Side-chain replacements in an antibody Fv against an HMA domain-containing protein

Target, an HMA domain-containing protein from Cytophagales: MDKQIKFKTNVKCGACVAGITPAMDNLKAKHWEVDLTSPDRILTVQGEIKPEEIKAALDRSGYKGESI

Starting Fv, numbered sequentially along each chain: VH: QVQLLESGGKLVKPGGSLRLSCAASGFTGSSIGDIWIRQAPGKGLEWISYINKDGSYTIYADSLMGRFTISRDNAKNSLYLQMNSLRTEDTAVYYCARLDLYYNSGSGKSPYSMHWGQGTLVTVSS VL: DIVMTQSPLSLPVTPGEPASISCRSSQSDDDGDGVDELEWYLQKPGQSPQLLIYLASRRASGVPDRFSGSGSGTDFTLKISRVEAEDAGVYYCMQYDDLRQTFGGGTKVEIK

Co-folded model of the target and the binder:
């Protein structure tokens, strides 16, 4: 079952996406992406990943986020 | 091999219009978006515009005062810059560039890369 | 508007010697989160620019380890530990403001 979770983040630029990539890839999600054009810099994660794991990945990368 | 190739630069008179094209090939990474950047002769780099991967979001340098429009045609793997009301200070080499994630160069995987075209010269002169 | 100031404007260097280039931003882009959105580019003579460093200190793929970036907030430095002939060109810093980009004025590195 494809599960989708969204986070508001402070990921602001293209290089910032590269900054979170090691931690986000370690989650082994089916897919993840950041919409850099949205005001809230929405991170979308697909797969069986818990919100607390996503927040931890952002925190380890030096970024902030909160589940929507 | 990834490649970006600009075309369309030429001599135009002030007040004129010109459309630049950028053909993309060989890209297998996840694009964040595309950019136009210009460089006046003997001068530094100046960011012009950004467009996201599906073309739904665009932004421009304030100095352009609405005279330029970035667009893309993903079926043709092409990026465009429509330039109107050209001025002599628009004389520059225009580069297209692509922001990429997970670019595989054959010698290693890059988590972030920026690919540049060779540039095309626009000269605005009477 | 962000202004990026580079120094020096011109840097003659003897091959094998170190080089250091400074970039100062008129405003910090880290928003207190500790992540600096600062990149370094090299434009070799007759070529398009190429990315050297992103996020202030991370080397792009294929960039030799003699290049290193450091700094935070508003003050950033690019160092070349041993300059080689192919390092000649103009170096630019660039800072993101969201998806907008602001380039510094450039530092021309010349091999003596």

All structures and binding outcomes were computed predictions, and none was measured.

1. Versus the starting design, the first template, a variant with VH Y57R, VL D31W and VL D33P was predicted to bind worse. VH Y57 had rested on target T37, VL D31 had formed a salt bridge with target K12, and VL D33 had hydrogen-bonded to target N10. Losing both carboxylates plausibly hurt, but the variant could not be placed reliably. The template was kept.

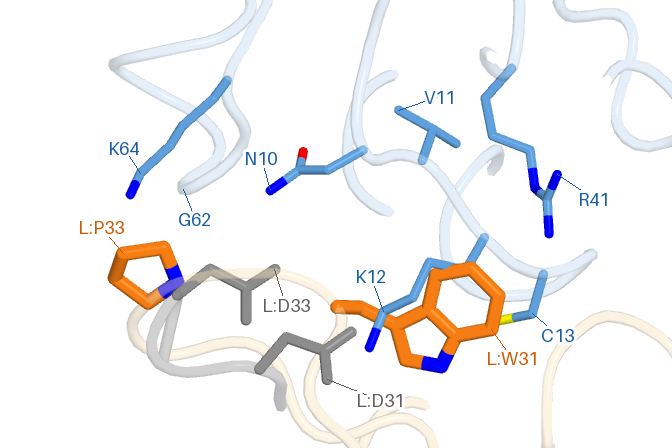
VL D31W and D33P, overlaid on the template's pose near target N10, K12 and K64, with old side chains gray, new ones orange and target residues blue. Throughout, dashed lines are the polar contacts of just the one model drawn; the text follows the consensus of the predictions, so the two can differ.

2. With VH I32Y and VH Y103I set against the template, predicted binding came out better. VH I32 had touched target G14, whereas tyrosine reached target V17 and L36 and hydrogen-bonded to the target's V34 backbone. VH Y103 had lacked a steady contact, while isoleucine settled against target T21 and W32. Nearby, VH N104 gained hydrogen bonds to target D25 and H31. Covering more nonpolar surface probably helped, though neither replacement was tested alone. This variant became the template.

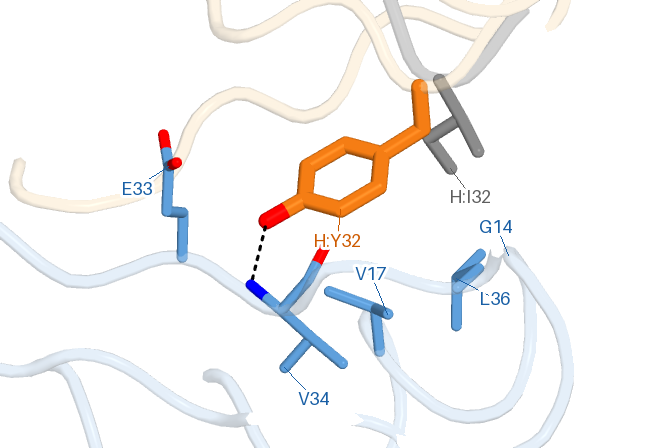
VH I32Y beside target G14, V17, V34 and L36.

3. Two replacements were made, VH G106Q and VH Y112R, and the predicted outcome was a decline. The backbone of VH G106 had hydrogen-bonded to target K28, but glutamine found no lasting partner. VH Y112 had covered target G14, A15 and A18, whereas arginine met target C13 in a different pose. Such small helix residues probably suited a flat ring better than a flexible, charged chain. Both replacements were dropped.

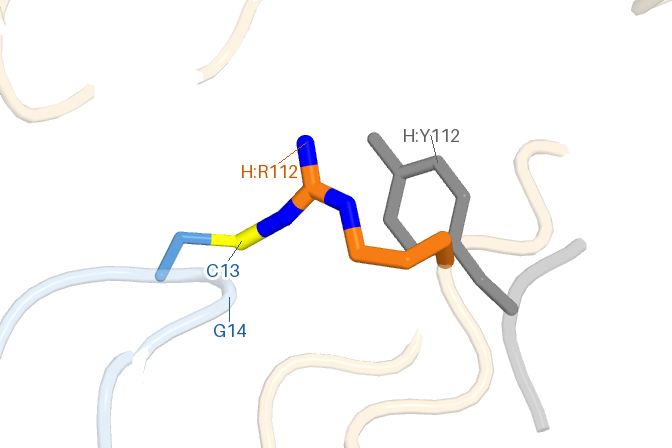
VH Y112R near target C13 and G14, with the old binder overlaid on the new pose.

4. Binding under VL E39Y was predicted to be impaired. The glutamate had only grazed target A15, and tyrosine made no consistent contact. The Fv adopted another pose, so the ring may have disturbed the antibody's own packing, but the contacts offered no direct explanation. The template stood.

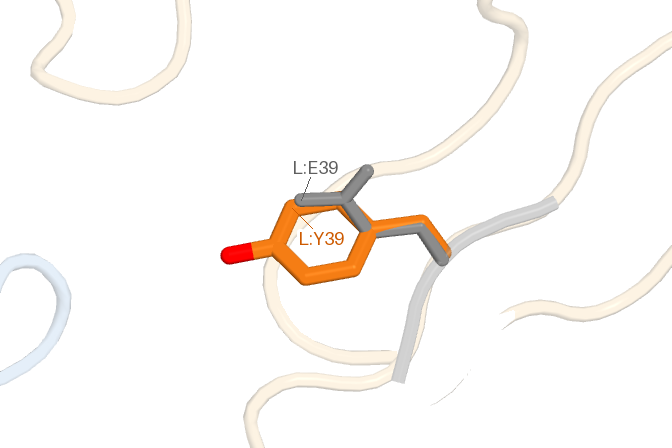
VL E39Y, with the old binder overlaid on the new pose and no target residue close enough to draw.

5. In the prediction, VH N104Y with VH P111M left the Fv binding much less tightly. VH N104 had lain against target H31 and W32, hydrogen-bonding to the H31 side chain, to the W32 backbone and, through its own backbone, to target D25. VH P111 had no stable contact, although proline can restrain a loop's shape. No dependable pose emerged, and the pair was discarded.

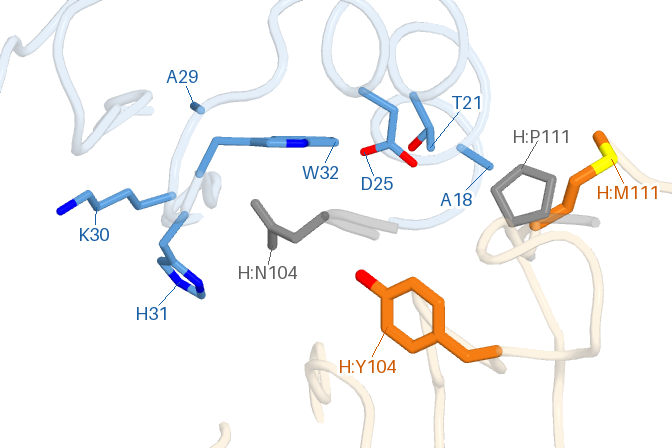
VH N104Y and P111M, overlaid on the template's pose near target D25, H31 and W32.

6. Compared with the template, VH N104Y alone was predicted to bind worse. Tyrosine merely brushed target W32, and the asparagine's hydrogen bonds were gone. A compact amide, able both to donate and to accept, apparently fitted this strand as a bulky ring could not. The larger loss in step 5 suggested that VH P111M had added harm there. Asparagine was retained.

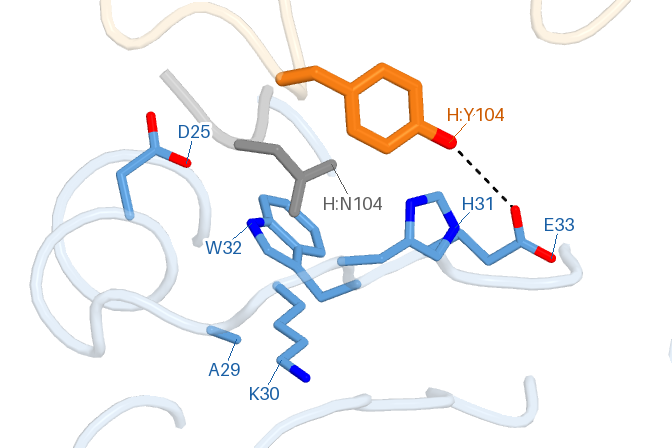
VH N104Y beside target D25, H31 and W32.

7. When VL Y96W was tested against the template, the prediction was for better binding. The tyrosine had touched target C13 in the starting design but no longer did so steadily, and tryptophan restored the contact. Aromatic faces pack well against sulfur, which may have outweighed the accompanying loss of a salt bridge between VL D33 and target K12. The replacement was carried forward.

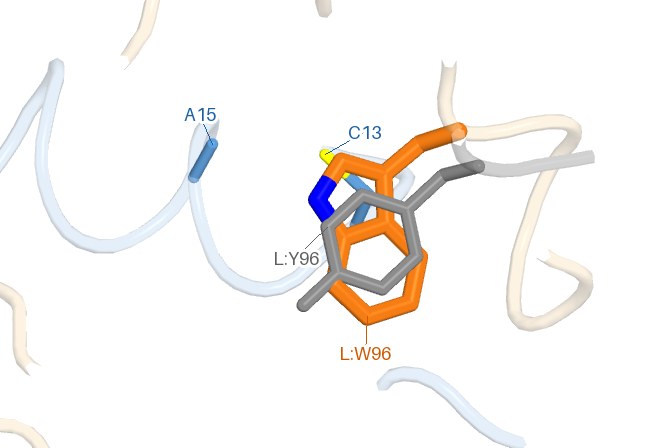
VL Y96W beside target C13 and A15.

8. The next step combined VH I103V, VH S105E and VL L55F, and the predicted result was a steep decline. Phenylalanine extended the VL L55 contact from target A15 to C16 and G19. However, valine lost the hold of VH I103 on target T21 and W32, and the VH S105 backbone bond to target D25 vanished, perhaps because glutamate repelled that acid. VH N104 also slipped from target H31 and W32. Losses along CDR-H3 seemed to dominate, and nothing was kept.

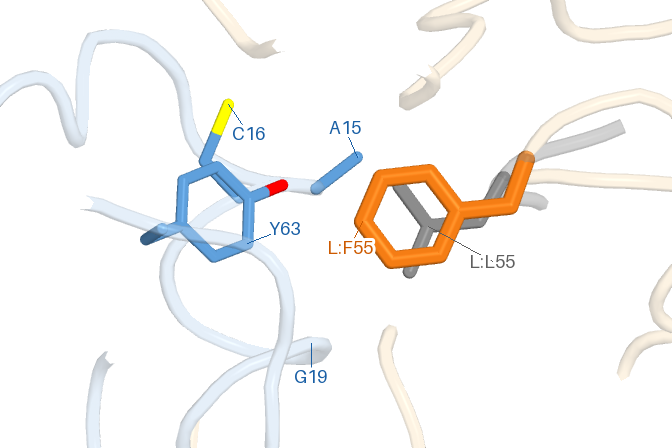
VL L55F beside target A15, C16 and G19.

9. Predicted binding under VH I103E, VL D29S and VL W96Y was severely impaired. Both VL positions kept their contacts, a backbone hydrogen bond to target K12 and ring packing on target C13, respectively. Glutamate, though, gave up the VH I103 contacts with target T21 and W32, and VH N104 again loosened. A charge at a nonpolar contact was the likeliest cause, although it was not isolated. The template was unchanged.

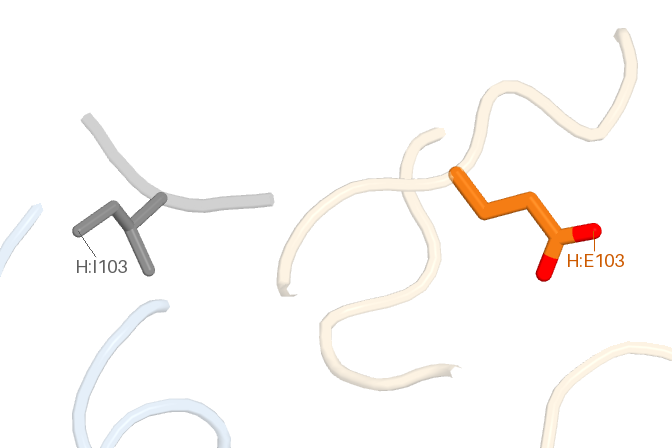
VH I103E, with the old binder overlaid on the new pose and no target residue within drawing range.

10. Together, VH S105P and VH S113K were expected to leave the Fv bound far less tightly. Proline has no backbone NH to donate, and it only skimmed target D25 and K28 where serine had hydrogen-bonded to D25. Neighbouring VH N104 lost bonds to target D25 and the W32 backbone. VH position 113 had no steady contact before or after, so suspicion fell mainly on the proline. Neither replacement was adopted.

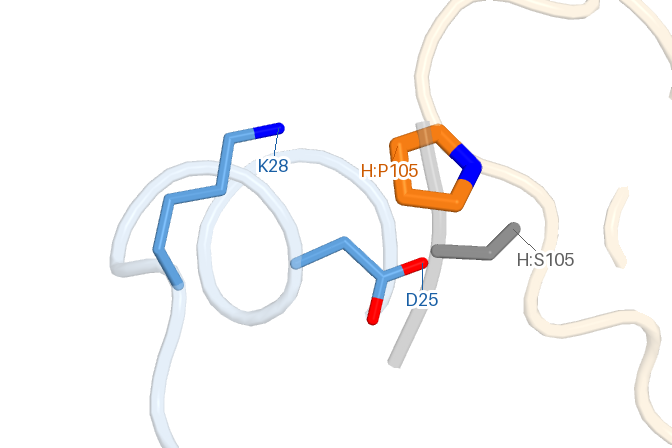
VH S105P near target D25 and K28, with the old binder overlaid on the new pose.

11. Relative to the template, the variant with VH N104F and VL L99F was predicted to bind far worse. Lacking the amide, VH F104 scarcely reached target W32 and E33. VL F99 left the leucine's partner, target L36, for target T37, S38, P39 and R41. The pose shifted, giving CDR-H2 new contacts but pulling VH Y32 off target V17 and L36. The new contacts apparently did not repay those lost, and the template remained.

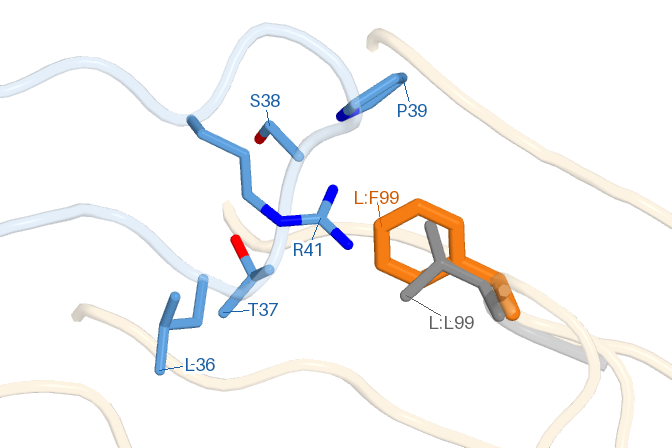
VL L99F near target L36 to P39 and R41, with the old binder overlaid on the new pose.

12. With VL E37K and VL D98L set against the template, predicted binding came out worse. Lysine preserved the VL E37 packing on target C13 and C16 but lost contact with target K12, a like charge. Leucine touched target K12 but surrendered the salt bridge from VL D98 to target R41. Making the Fv more positive beside these basic residues was probably unfavourable. Both acids stayed.

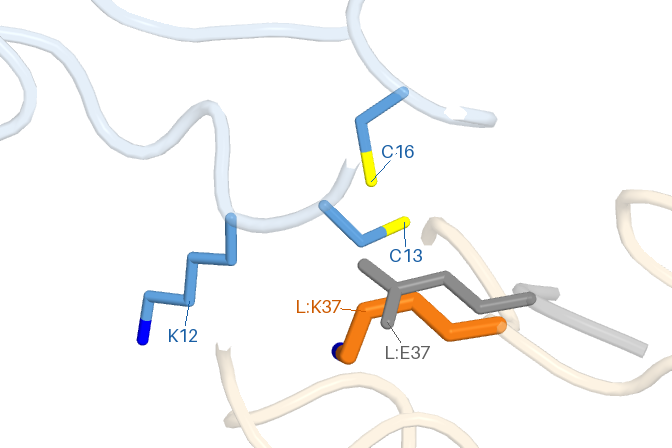
VL E37K beside target K12, C13 and C16.

13. Three replacements were introduced, VH N104Q, VH S105N and VL L55Y, and the predicted outcome was a large decline. The original residues had engaged target H31 and W32, D25, and A15, respectively. Glutamine's extra methylene may have misplaced the amide, but without a trustworthy pose no single cause could be assigned. The variant was set aside.

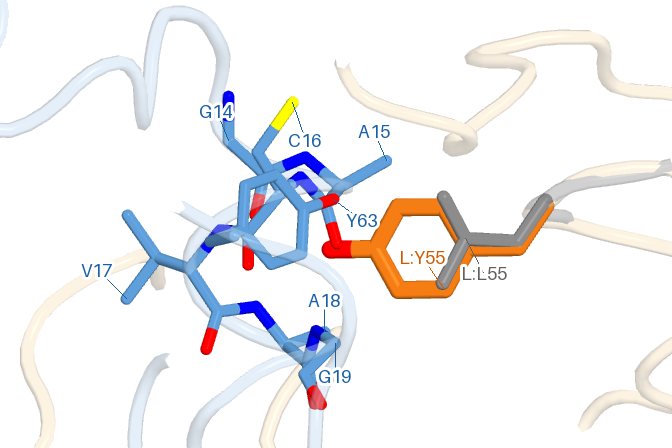
VL L55Y, overlaid on the template's pose near target A15, C16 and G19.

14. Binding under VH Y32K, VH N104R and VL L55V was predicted to be greatly impaired. The step removed the ring covering target V17 and L36, exchanged the amide at target H31 and W32 for a long cation, and shortened the side chain on target A15. Any of these could have mattered, as no convincing complex was obtained. The template was retained.

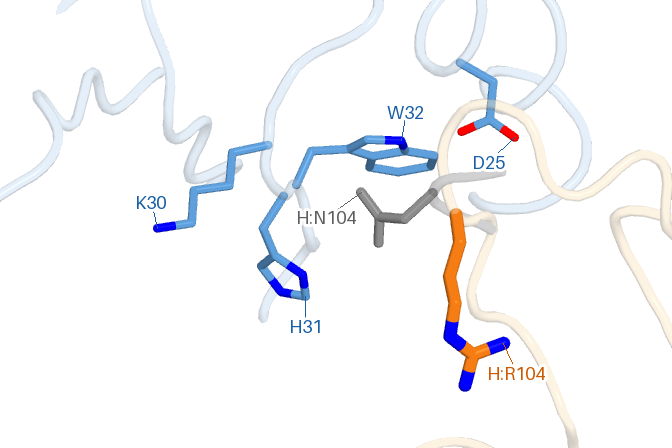
VH N104R, overlaid on the template's pose near target D25, K30, H31 and W32.

15. As modelled, VH N104K with VH M114F left the Fv binding less tightly. Lysine kept none of the asparagine's contacts, and VH position 114 had no regular partner in either form. VH L101 came off target A18 and VH I103 off target W32, although VL E37 gained a salt bridge with target K12. The asparagine thus seemed to steady its neighbours as well. Neither replacement was kept.

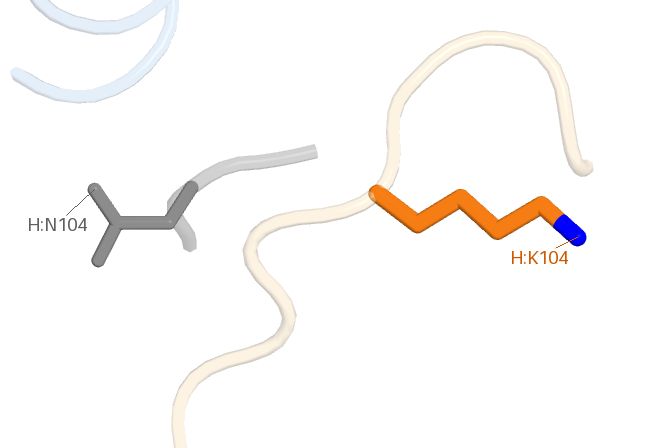
VH N104K, with the old binder overlaid on the new pose and no target residue near enough to show.

16. Versus the template, VH Y57S with VL D29Y was predicted to bind worse. Serine still touched target T37, though it offered less surface than a ring. VL Y29 leaned on target K12, replacing the aspartate's backbone hydrogen bond and removing a negative charge near that lysine. Either difference could have been costly, and the pair was dropped.

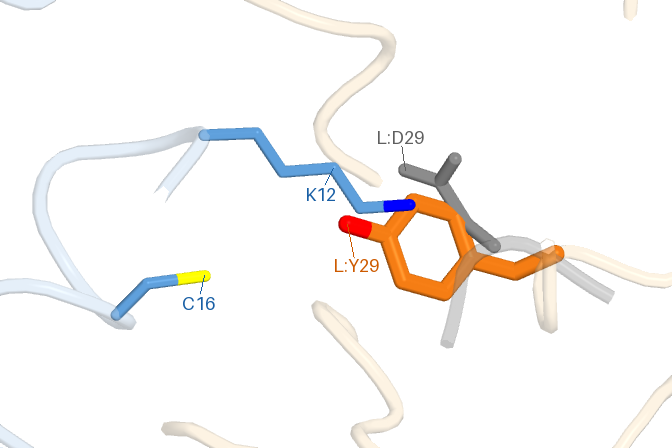
VL D29Y beside target K12 and C16.

17. For VH L99D with VL G32W, the comparison with the template predicted better binding. VH D99 retained only a trace of the leucine's contact with target G14. VL G32 had no steady contact, whereas tryptophan lay against target T9, N10 and K64 and hydrogen-bonded to N10 through its backbone. The salt bridge to target K12 passed from VL D31 to VL E37, and VL Y54 met target A15. The newly covered surface was a plausible source of the gain, though the replacements were not separated. Both entered the template.

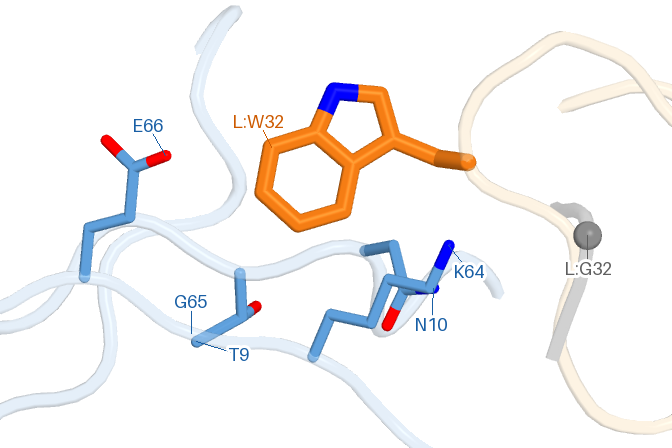
VL G32W near target T9, N10, K64, G65 and E66, with the old binder overlaid on the new pose.

18. The replacements VL G34M, VL E37N and VL W96Y were made together, and the predicted outcome was an improvement. Methionine, like the glycine, only brushed target N10. Asparagine gave up the salt bridge to target K12 and packed on target C13 and C16, while tyrosine kept the tryptophan's contact with C13. Elsewhere, VL D31 paired with target K64, the VH G108 backbone bonded to target D25, and VL L99 reached target T37. The gain may have come from this wider adjustment. All three replacements were kept.

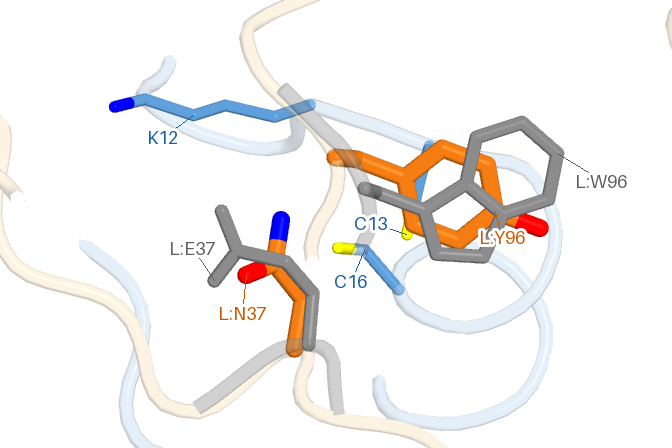
VL E37N and W96Y beside target K12, C13 and C16.

The design from step 18 was the best overall, with a confidently modelled interface and far better predicted binding than the start. It carried VH I32Y, L99D and Y103I and VL G32W, G34M and E37N, with VL position 96 restored to tyrosine.

Final Fv: VH: QVQLLESGGKLVKPGGSLRLSCAASGFTGSSYGDIWIRQAPGKGLEWISYINKDGSYTIYADSLMGRFTISRDNAKNSLYLQMNSLRTEDTAVYYCARDDLYINSGSGKSPYSMHWGQGTLVTVSS VL: DIVMTQSPLSLPVTPGEPASISCRSSQSDDDWDMVDNLEWYLQKPGQSPQLLIYLASRRASGVPDRFSGSGSGTDFTLKISRVEAEDAGVYYCMQYDDLRQTFGGGTKVEIK

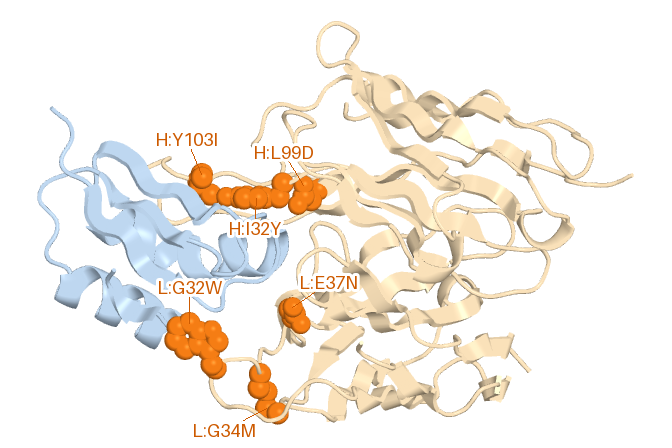
The whole final complex, with the target pale blue, the Fv pale orange and side chains that differ from the start as orange spheres.

The predictions favoured aromatic and aliphatic cover for the target's nonpolar surface. VH Y32 lay on target G14, V17 and L36, VH L101 and Y112 on the helix around target A18, VH I103 on target W32, and VL L55 on target A15. VL L99 and VH Y57 flanked target T37. A large ring at VL position 32 spanned the target's K8 to N10 and K64 to E66 segments, and either tyrosine or tryptophan at VL position 96 could meet target C13.

The favoured polar contacts were more specific: asparagine at VH position 104 for target H31 and W32, hydrogen-bond donors from VH S105, G106 and G108 for target D25, and the acids VL D31 and D98 for target K64 and R41. VL position 37 accepted a neutral amide beside the target's cysteines.

The predictions disfavoured tyrosine at VL position 39 and at VH position 104, and every other variant lacking VH N104 also fared worse. On evidence from combined replacements only, they also argued against shortening or charging VH I103, placing proline or an acid beside target D25, exchanging VH Y32 or Y112 for cations, and adding positive charge near target K12.